# Fitting a nanobody to an Immunity 51 family protein

The surface covered by this nanobody was a largely helical patch of hydrophobic and charged residues on its target, an Immunity 51 family protein from Ignatzschineriaceae. Nothing was measured in a laboratory: all structures and effects on binding were computed. Residues are numbered sequentially along each chain, not by an antibody scheme.

Target: MSDDIKPFHLLRHDHGKSSLFFSADAFYHDPVMVILVAGTGIDKDYFNGYAWKGIVTKFVMQEYPEVLAQLQFDPEADMFSMIAEDHALLERIAHQFRAFLRNGAAVEALLMATQ

Starting nanobody: EVQLQASGGGLVQAGGSLRLSCAASRSIFRRYIMGWYRQAPGKQRELVASISPGGRTLYPDSVKGRFAISRDNAENTVYLQMNSLKPEDTAVYYCNTRNLFTEDFWGQGTQVTVSS

Structure prediction before any mutation:
């Protein structure tokens, strides 16, 4: 299951929490990303972990708002991470977010939504 | 499975026009970014147009104003209208679909030859 979630990485830590993370530039120079962010206020030249935090937050709010309080987001310039105690939750989010990102129409609709 | 069939290529004189078509065999067409690429002998394949599911378009400067991409979601078909053709537009033209994971499906190419 974990290799089905590329380019995401899921890591269980010794202290009981888990992290789901990916490099912000996994999609940075992809023509698909450029066309999808046009006109959304996201700067294609600074599509970083903070931009991904915005997208993941909107996705979770739309699809699974009840779990948002269980997630700690840890964006950086070159990486986005989220942390939770529930490993299975992060694994489910990874699969669901991956499926969402494969659907260009769904991504475009989310990025074009106001607020 | 997505299958793409590009058609509409041919021989045309400089200044002329051609319209390429790319039909998808599966209804997932609406979910993907559609694109046209070209490859001339001795050159790398290059993007010439792409279009989002919602109709937003992107063109490189070399064809902007001369080429227009469009999509017909009811017919699962993307088009490339090529106007004011130049000999340097001579290439094999390919259509493709893409998503954010760089998973692409490519059609067979169609030859466009622009004579001077």

## The hydrophobic patch under CDR3

Round 1 changed the binder's isoleucine 33 to leucine, glycine 54 to alanine, arginine 56 to asparagine and leucine 100 to phenylalanine. Ile33 in CDR1 and Leu100 in CDR3 had shared target Val32 and Leu36, while Gly54 and Arg56 in CDR2 had engaged target Glu108. The combination was expected to reduce affinity greatly. No reliable complex emerged to explain why, and the starting design remained the baseline.

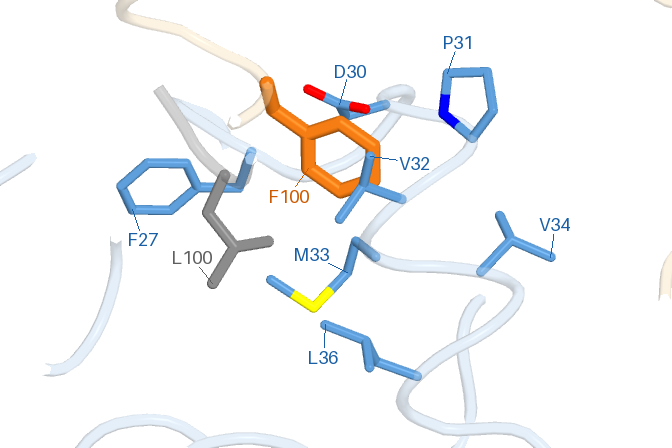
Leucine 100 to phenylalanine is overlaid on the earlier pose near target Phe27 and Val32, with the old side chain gray, the new orange and target residues blue. These views use one predicted model apiece and draw its polar contacts as dashes; a bond that most other predictions lack is treated as absent in the text.

Round 2 changed leucine 100 to phenylalanine and phenylalanine 101 to tyrosine. Both old side chains had touched target Phe27 and Leu101. The pair was predicted to boost binding and entered the baseline. Phe100 added contact with target Asp30, while Tyr101 reached target Lys6 and made a backbone hydrogen bond to target Arg102. The larger side chains may have covered the patch better, though neither could be credited alone.

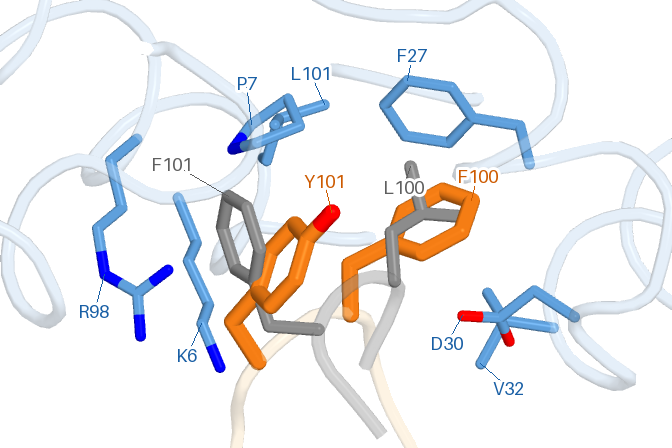
Leucine 100 to phenylalanine and phenylalanine 101 to tyrosine appear with target Lys6, Phe27 and Leu101.

## CDR2 and target Glu108

Round 3 changed only arginine 56 to histidine. The arginine had formed a salt bridge with target Glu108 and rested against target Thr40 and Met112. The variant was expected to be a much weaker binder. Its placement was uncertain, suggesting that this particular baseline relied on arginine's charge or reach.

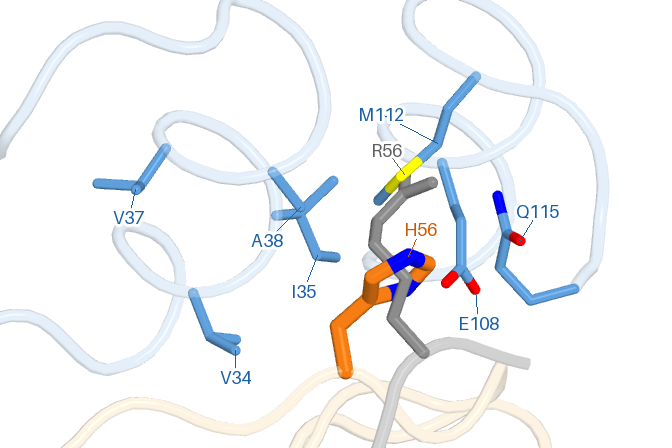
Arginine 56 to histidine is shown near target Ala38, Glu108 and Met112.

Round 4 combined arginine 56 to lysine, threonine 57 to isoleucine, asparagine 99 to aspartate and tyrosine 101 to tryptophan. Beside the Arg56 salt bridge, Thr57 had grazed target Ala38; Asn99 and Tyr101 had hydrogen-bonded to target Arg102. These mutations were predicted to diminish binding sharply. Without a dependable structure, the cause stayed unresolved.

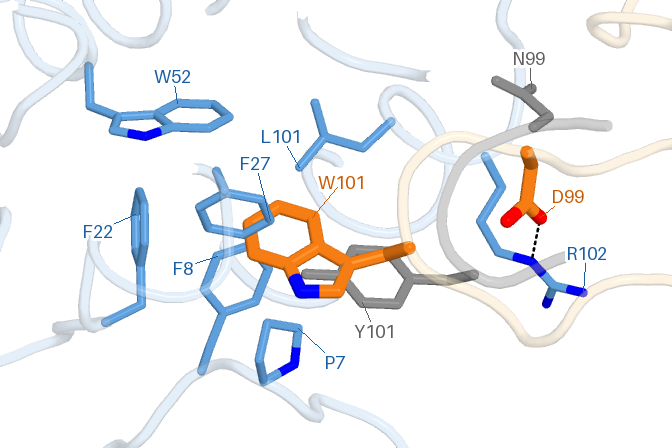
Tyrosine 101 to tryptophan and asparagine 99 to aspartate appear with target Pro7, Phe27 and Arg102.

## Around target Ile35

Round 5 paired arginine 56 to histidine, at the salt bridge, with leucine 58 to tyrosine. Leu58 had only brushed target Val34 and Ile35. The pair was expected to reduce affinity severely. No clear binding arrangement resulted, so the tyrosine apparently could not compensate for the histidine.

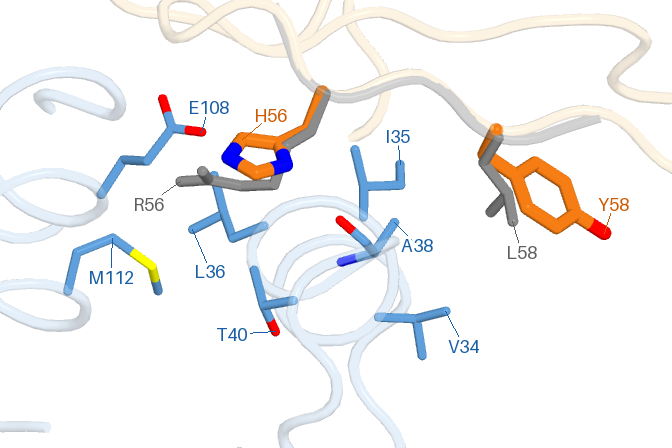
Arginine 56 to histidine and leucine 58 to tyrosine are overlaid on the earlier pose near target Ile35 and Glu108.

Round 6 tried leucine 58 to tyrosine with isoleucine 33 to valine, shortening a side chain that had touched target Val32, Ile35 and Leu36. A far weaker binder was expected. It could not be positioned reliably, leaving no contacts to explain the loss.

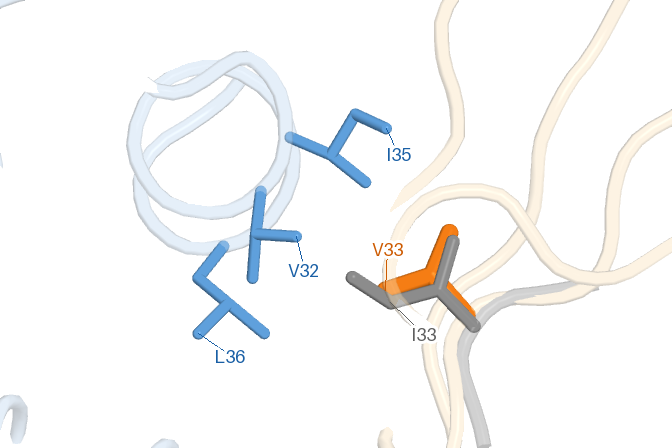
Isoleucine 33 to valine is overlaid on the earlier pose beside target Val32, Ile35 and Leu36.

Round 7 repeated isoleucine 33 to valine and leucine 58 to tyrosine, adding arginine 31 to proline and serine 50 to glycine. Arg31 had shared a backbone hydrogen bond with target Gly104, and Ser50 had touched target Ile35. Together the four were expected to enhance affinity, and all joined the baseline.

Tyr58 lay against target Val34, Ile35 and Ala38, Val33 kept target Ile35 and Leu36, and Pro31 and Gly50 made only glancing contacts. The binder's Leu47 reached target Ile35, and its Arg98 regained a salt bridge with target Asp30. Comparison with round 6 implicated Pro31, Gly50 or both, perhaps through a stiffer CDR1 or extra room around target Ile35.

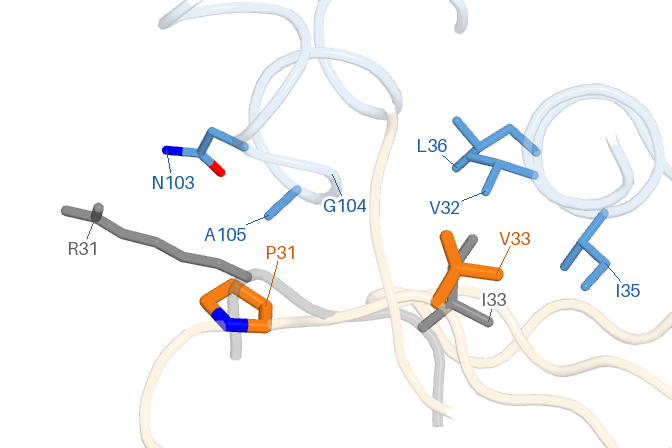
Isoleucine 33 to valine and arginine 31 to proline appear with target Ile35, Leu36 and Gly104.

## Across the CDR2 and CDR3 contacts

Round 8 changed glycine 50 to isoleucine, proline 53 to histidine, glycine 54 to tryptophan and arginine 56 to glutamine. Gly50 had skimmed target Ile35, Pro53 had covered target Gly104 and Ala105, and Gly54 and Arg56 had held target Glu108. Binding was predicted to diminish greatly. No trustworthy complex was found, possibly because bulky residues crowded a close-fitting loop.

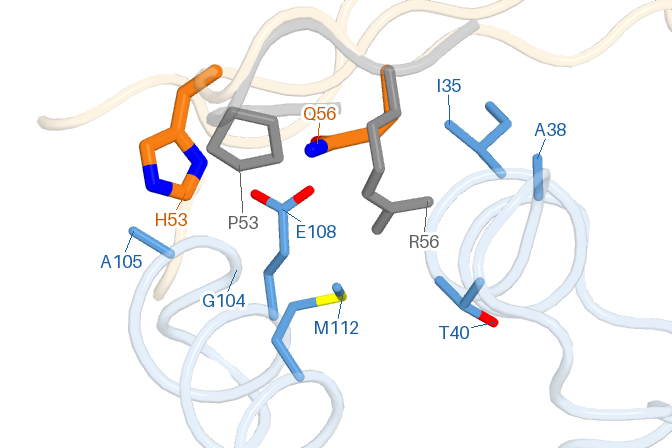
Arginine 56 to glutamine and proline 53 to histidine are overlaid on the earlier pose near target Ala105 and Glu108.

Round 9 changed proline 53 to tyrosine, arginine 56 to leucine, phenylalanine 100 to tyrosine and tyrosine 101 to leucine. The CDR2 pair had met target Ala105 and Glu108, and both CDR3 rings had met target Phe27. The result was expected to be a much weaker binder. Tyr53 found no lasting contact, Leu56 could form no salt bridge, and the binder's Leu101 missed target Lys6, Pro7 and Phe27. Any of these losses could have contributed.

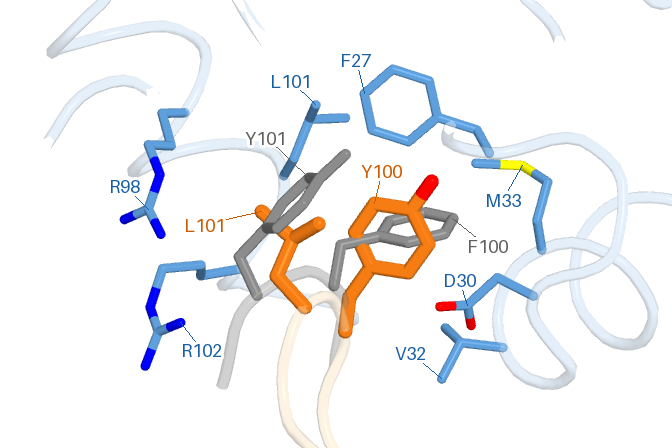
Phenylalanine 100 to tyrosine and tyrosine 101 to leucine appear with target Phe27, Arg98 and Arg102.

Round 10 introduced glycine 50 to alanine, glycine 54 to aspartate, arginine 98 to threonine and threonine 102 to isoleucine. The old residues had contacted target Ile35, Glu108, Asp30 and Arg102, respectively. The set was expected to reduce affinity steeply. Its geometry was uncertain, but removing the salt bridge to target Asp30 and placing an acid near target Glu108 were plausible costs.

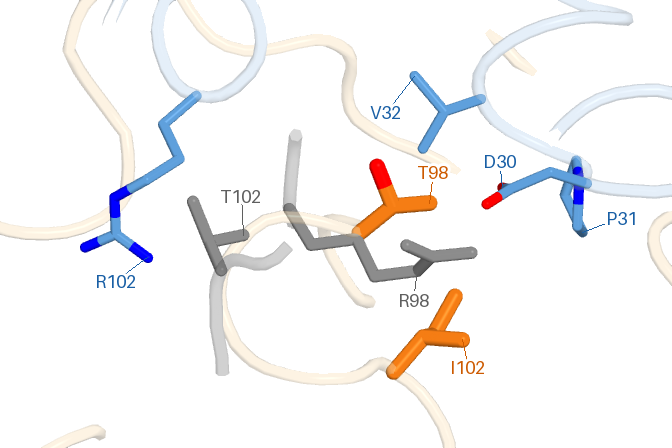
Arginine 98 to threonine and threonine 102 to isoleucine are overlaid on the earlier pose near target Asp30 and Arg102.

Round 11 changed glycine 50 to asparagine, serine 52 to lysine, asparagine 99 to phenylalanine and tyrosine 101 to phenylalanine. Gly50 had bordered target Ile35; Ser52 had hydrogen-bonded to target Glu108, and Asn99 and Tyr101 to target Arg102. The mutations were predicted to diminish binding drastically. Lost hydrogen bonds may have mattered, though no convincing structure confirmed this.

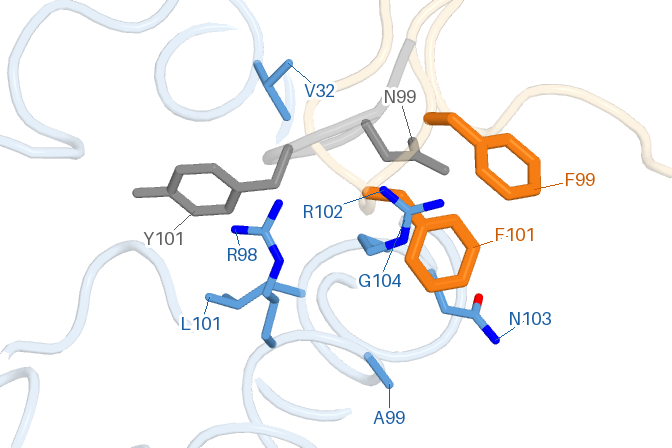
Tyrosine 101 to phenylalanine and asparagine 99 to phenylalanine are overlaid on the earlier pose near target Leu101 and Arg102.

## The site beneath binder Phe100

Round 12 changed phenylalanine 100 to isoleucine. The ring had touched target Phe27, Asp30, Val32, Met33, Leu36 and Leu101. This mutation was expected to reduce affinity. Ile100 lost target Asp30 and Leu36, suggesting that a smaller, branched side chain filled the site less completely.

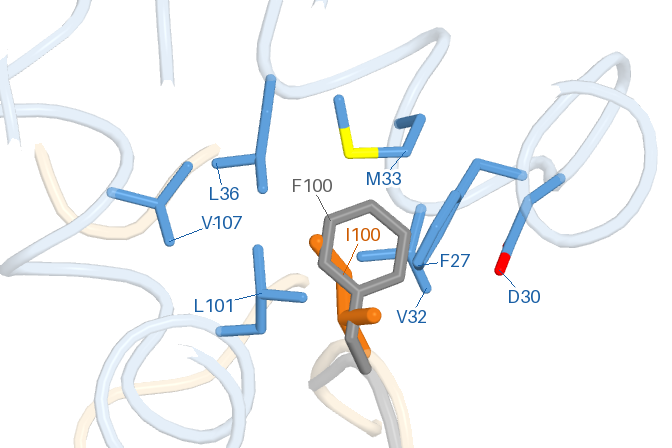
Phenylalanine 100 to isoleucine is shown among target Phe27, Asp30 and Leu36.

Round 13 combined isoleucine 51 to tryptophan with phenylalanine 100 to glutamate. Ile51 had scarcely reached target Ile35, whereas Phe100 had occupied the hydrophobic patch. A far weaker binder was expected. Trp51 remained marginal, and Glu100 made only a backbone hydrogen bond to target Arg102, which binder Asn99 no longer touched. Burying a charge is costly, so glutamate was the likelier cause.

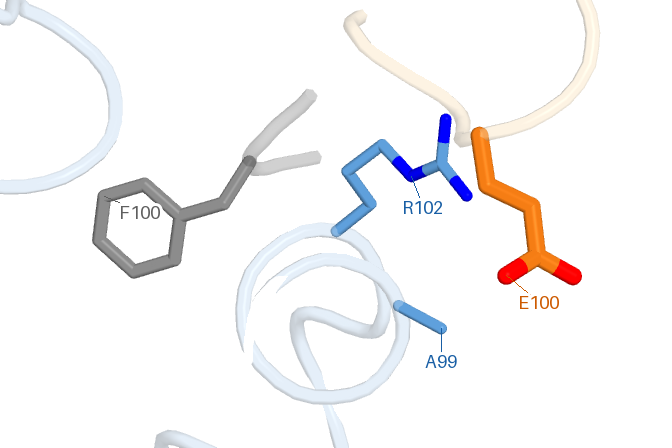
Phenylalanine 100 to glutamate appears near target Ala99 and Arg102, with the old binder overlaid on the new pose.

## The salt bridges and aromatic contacts

Round 14 changed arginine 56 to lysine, arginine 98 to tyrosine, asparagine 99 to serine and tyrosine 101 to glycine. The arginines had paired with target Glu108 and Asp30, and the other two had bonded to target Arg102. The set was predicted to diminish binding heavily. No dependable pose remained, perhaps because CDR3 had lost too many contacting side chains.

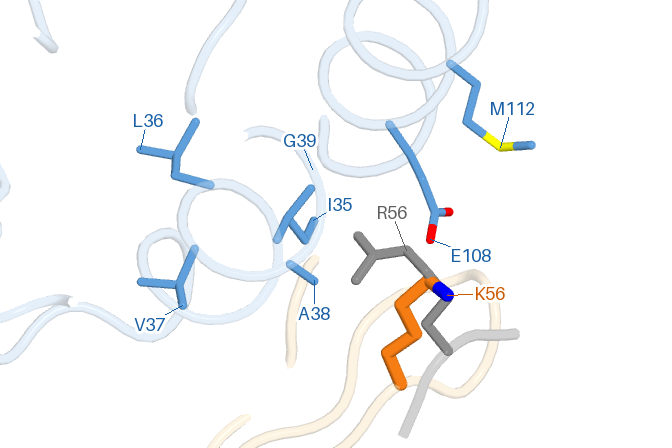
Arginine 56 to lysine is shown near target Ala38, Glu108 and Met112.

Round 15 revisited arginine 56 to histidine. Besides its salt bridge, Arg56 had hydrogen-bonded to the backbone of target Leu36 and Ala38. The mutation was expected to enhance affinity and was carried into the baseline. His56 rested on target Ala38 and Gly39 without those polar bonds, and binder Tyr58 lost target Ala38, so the contacts did not readily explain the gain. The contrast with round 3 suggested that the round 7 mutations had made arginine dispensable.

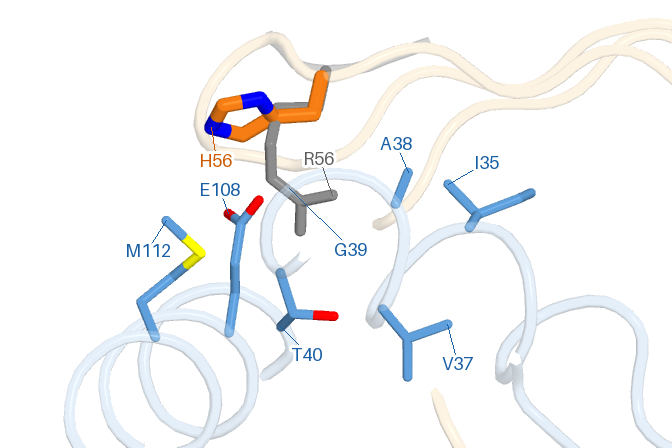
Arginine 56 to histidine appears with target Ala38, Gly39 and Glu108.

Round 16 changed isoleucine 51 to leucine, tyrosine 58 to phenylalanine, arginine 98 to tryptophan and tyrosine 101 to asparagine. Ile51 and Tyr58 had adjoined target Ile35, Arg98 had paired with target Asp30, and Tyr101 had covered target Pro7 and Phe27. These mutations were expected to reduce affinity greatly. The complex was poorly defined, although losing both a salt bridge and an aromatic ring offered a possible reason.

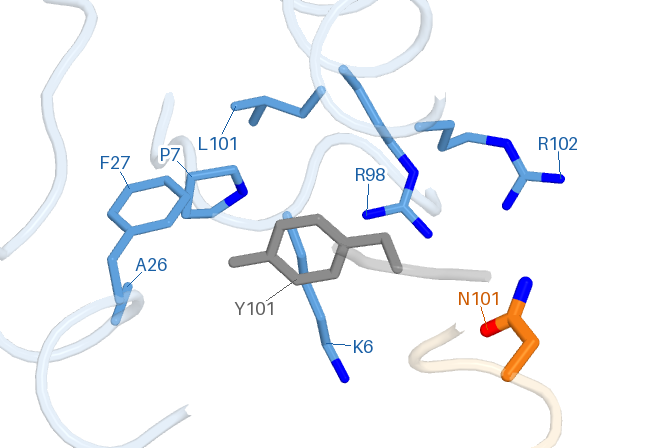
Tyrosine 101 to asparagine is overlaid on the earlier pose near target Lys6, Pro7 and Phe27.

Round 17 changed phenylalanine 100 to tyrosine, adding a hydroxyl to the ring that had lain against target Phe27, Met33 and Leu36. This was predicted to diminish binding. Tyr100 kept the same partners, but neighboring Tyr101 lost target Phe27. The hydroxyl may have suited the hydrophobic site poorly or displaced the adjacent ring.

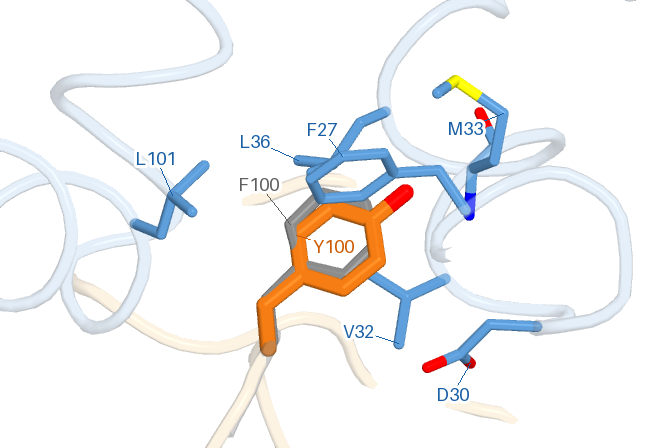
Phenylalanine 100 to tyrosine is shown among target Phe27, Met33 and Leu36.

## The whole interface

The best design came from round 15. It carried Pro31, Val33, Gly50, His56, Tyr58, Phe100 and Tyr101, had a confidently modelled interface, and was expected to be a much stronger binder than the starting nanobody.

Final nanobody: EVQLQASGGGLVQAGGSLRLSCAASRSIFRPYVMGWYRQAPGKQRELVAGISPGGHTYYPDSVKGRFAISRDNAENTVYLQMNSLKPEDTAVYYCNTRNFYTEDFWGQGTQVTVSS

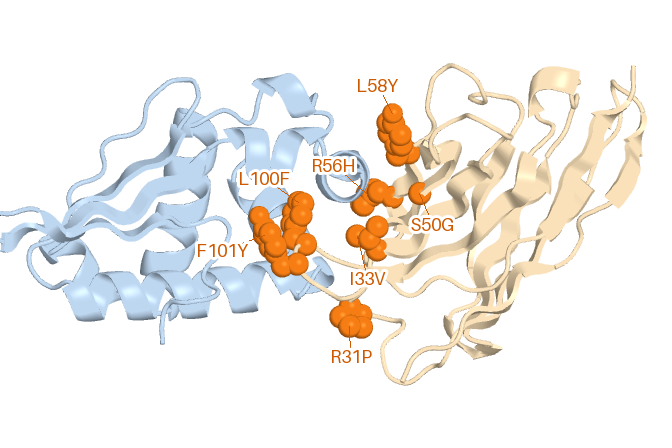
The final complex shows the target in pale blue and the binder in pale orange, with side chains that differ from the start as orange spheres.

The predictions favored an aromatic pair in CDR3: phenylalanine at 100 for the hydrophobic patch around target Phe27, and tyrosine at 101 reaching toward target Lys6 and Pro7. The binder's Val33, Leu47 and Tyr58 supplied further packing around target Ile35. Polar contacts completed the interface, with binder Arg98 paired to target Asp30, Asn99 bonded to the backbone of target Arg102, and Ser52 and Gly54 bonded to target Glu108.

The predictions disfavored isoleucine or tyrosine at binder position 100. Combined mutations also cautioned, less directly, against a charge there, a nonaromatic residue at 101, bulk at 53 and 54, and removal of binder Arg98. Histidine at 56 was favored only once Pro31, Val33, Gly50 and Tyr58 were present, so the preferred side chain there depended on the rest of the binder.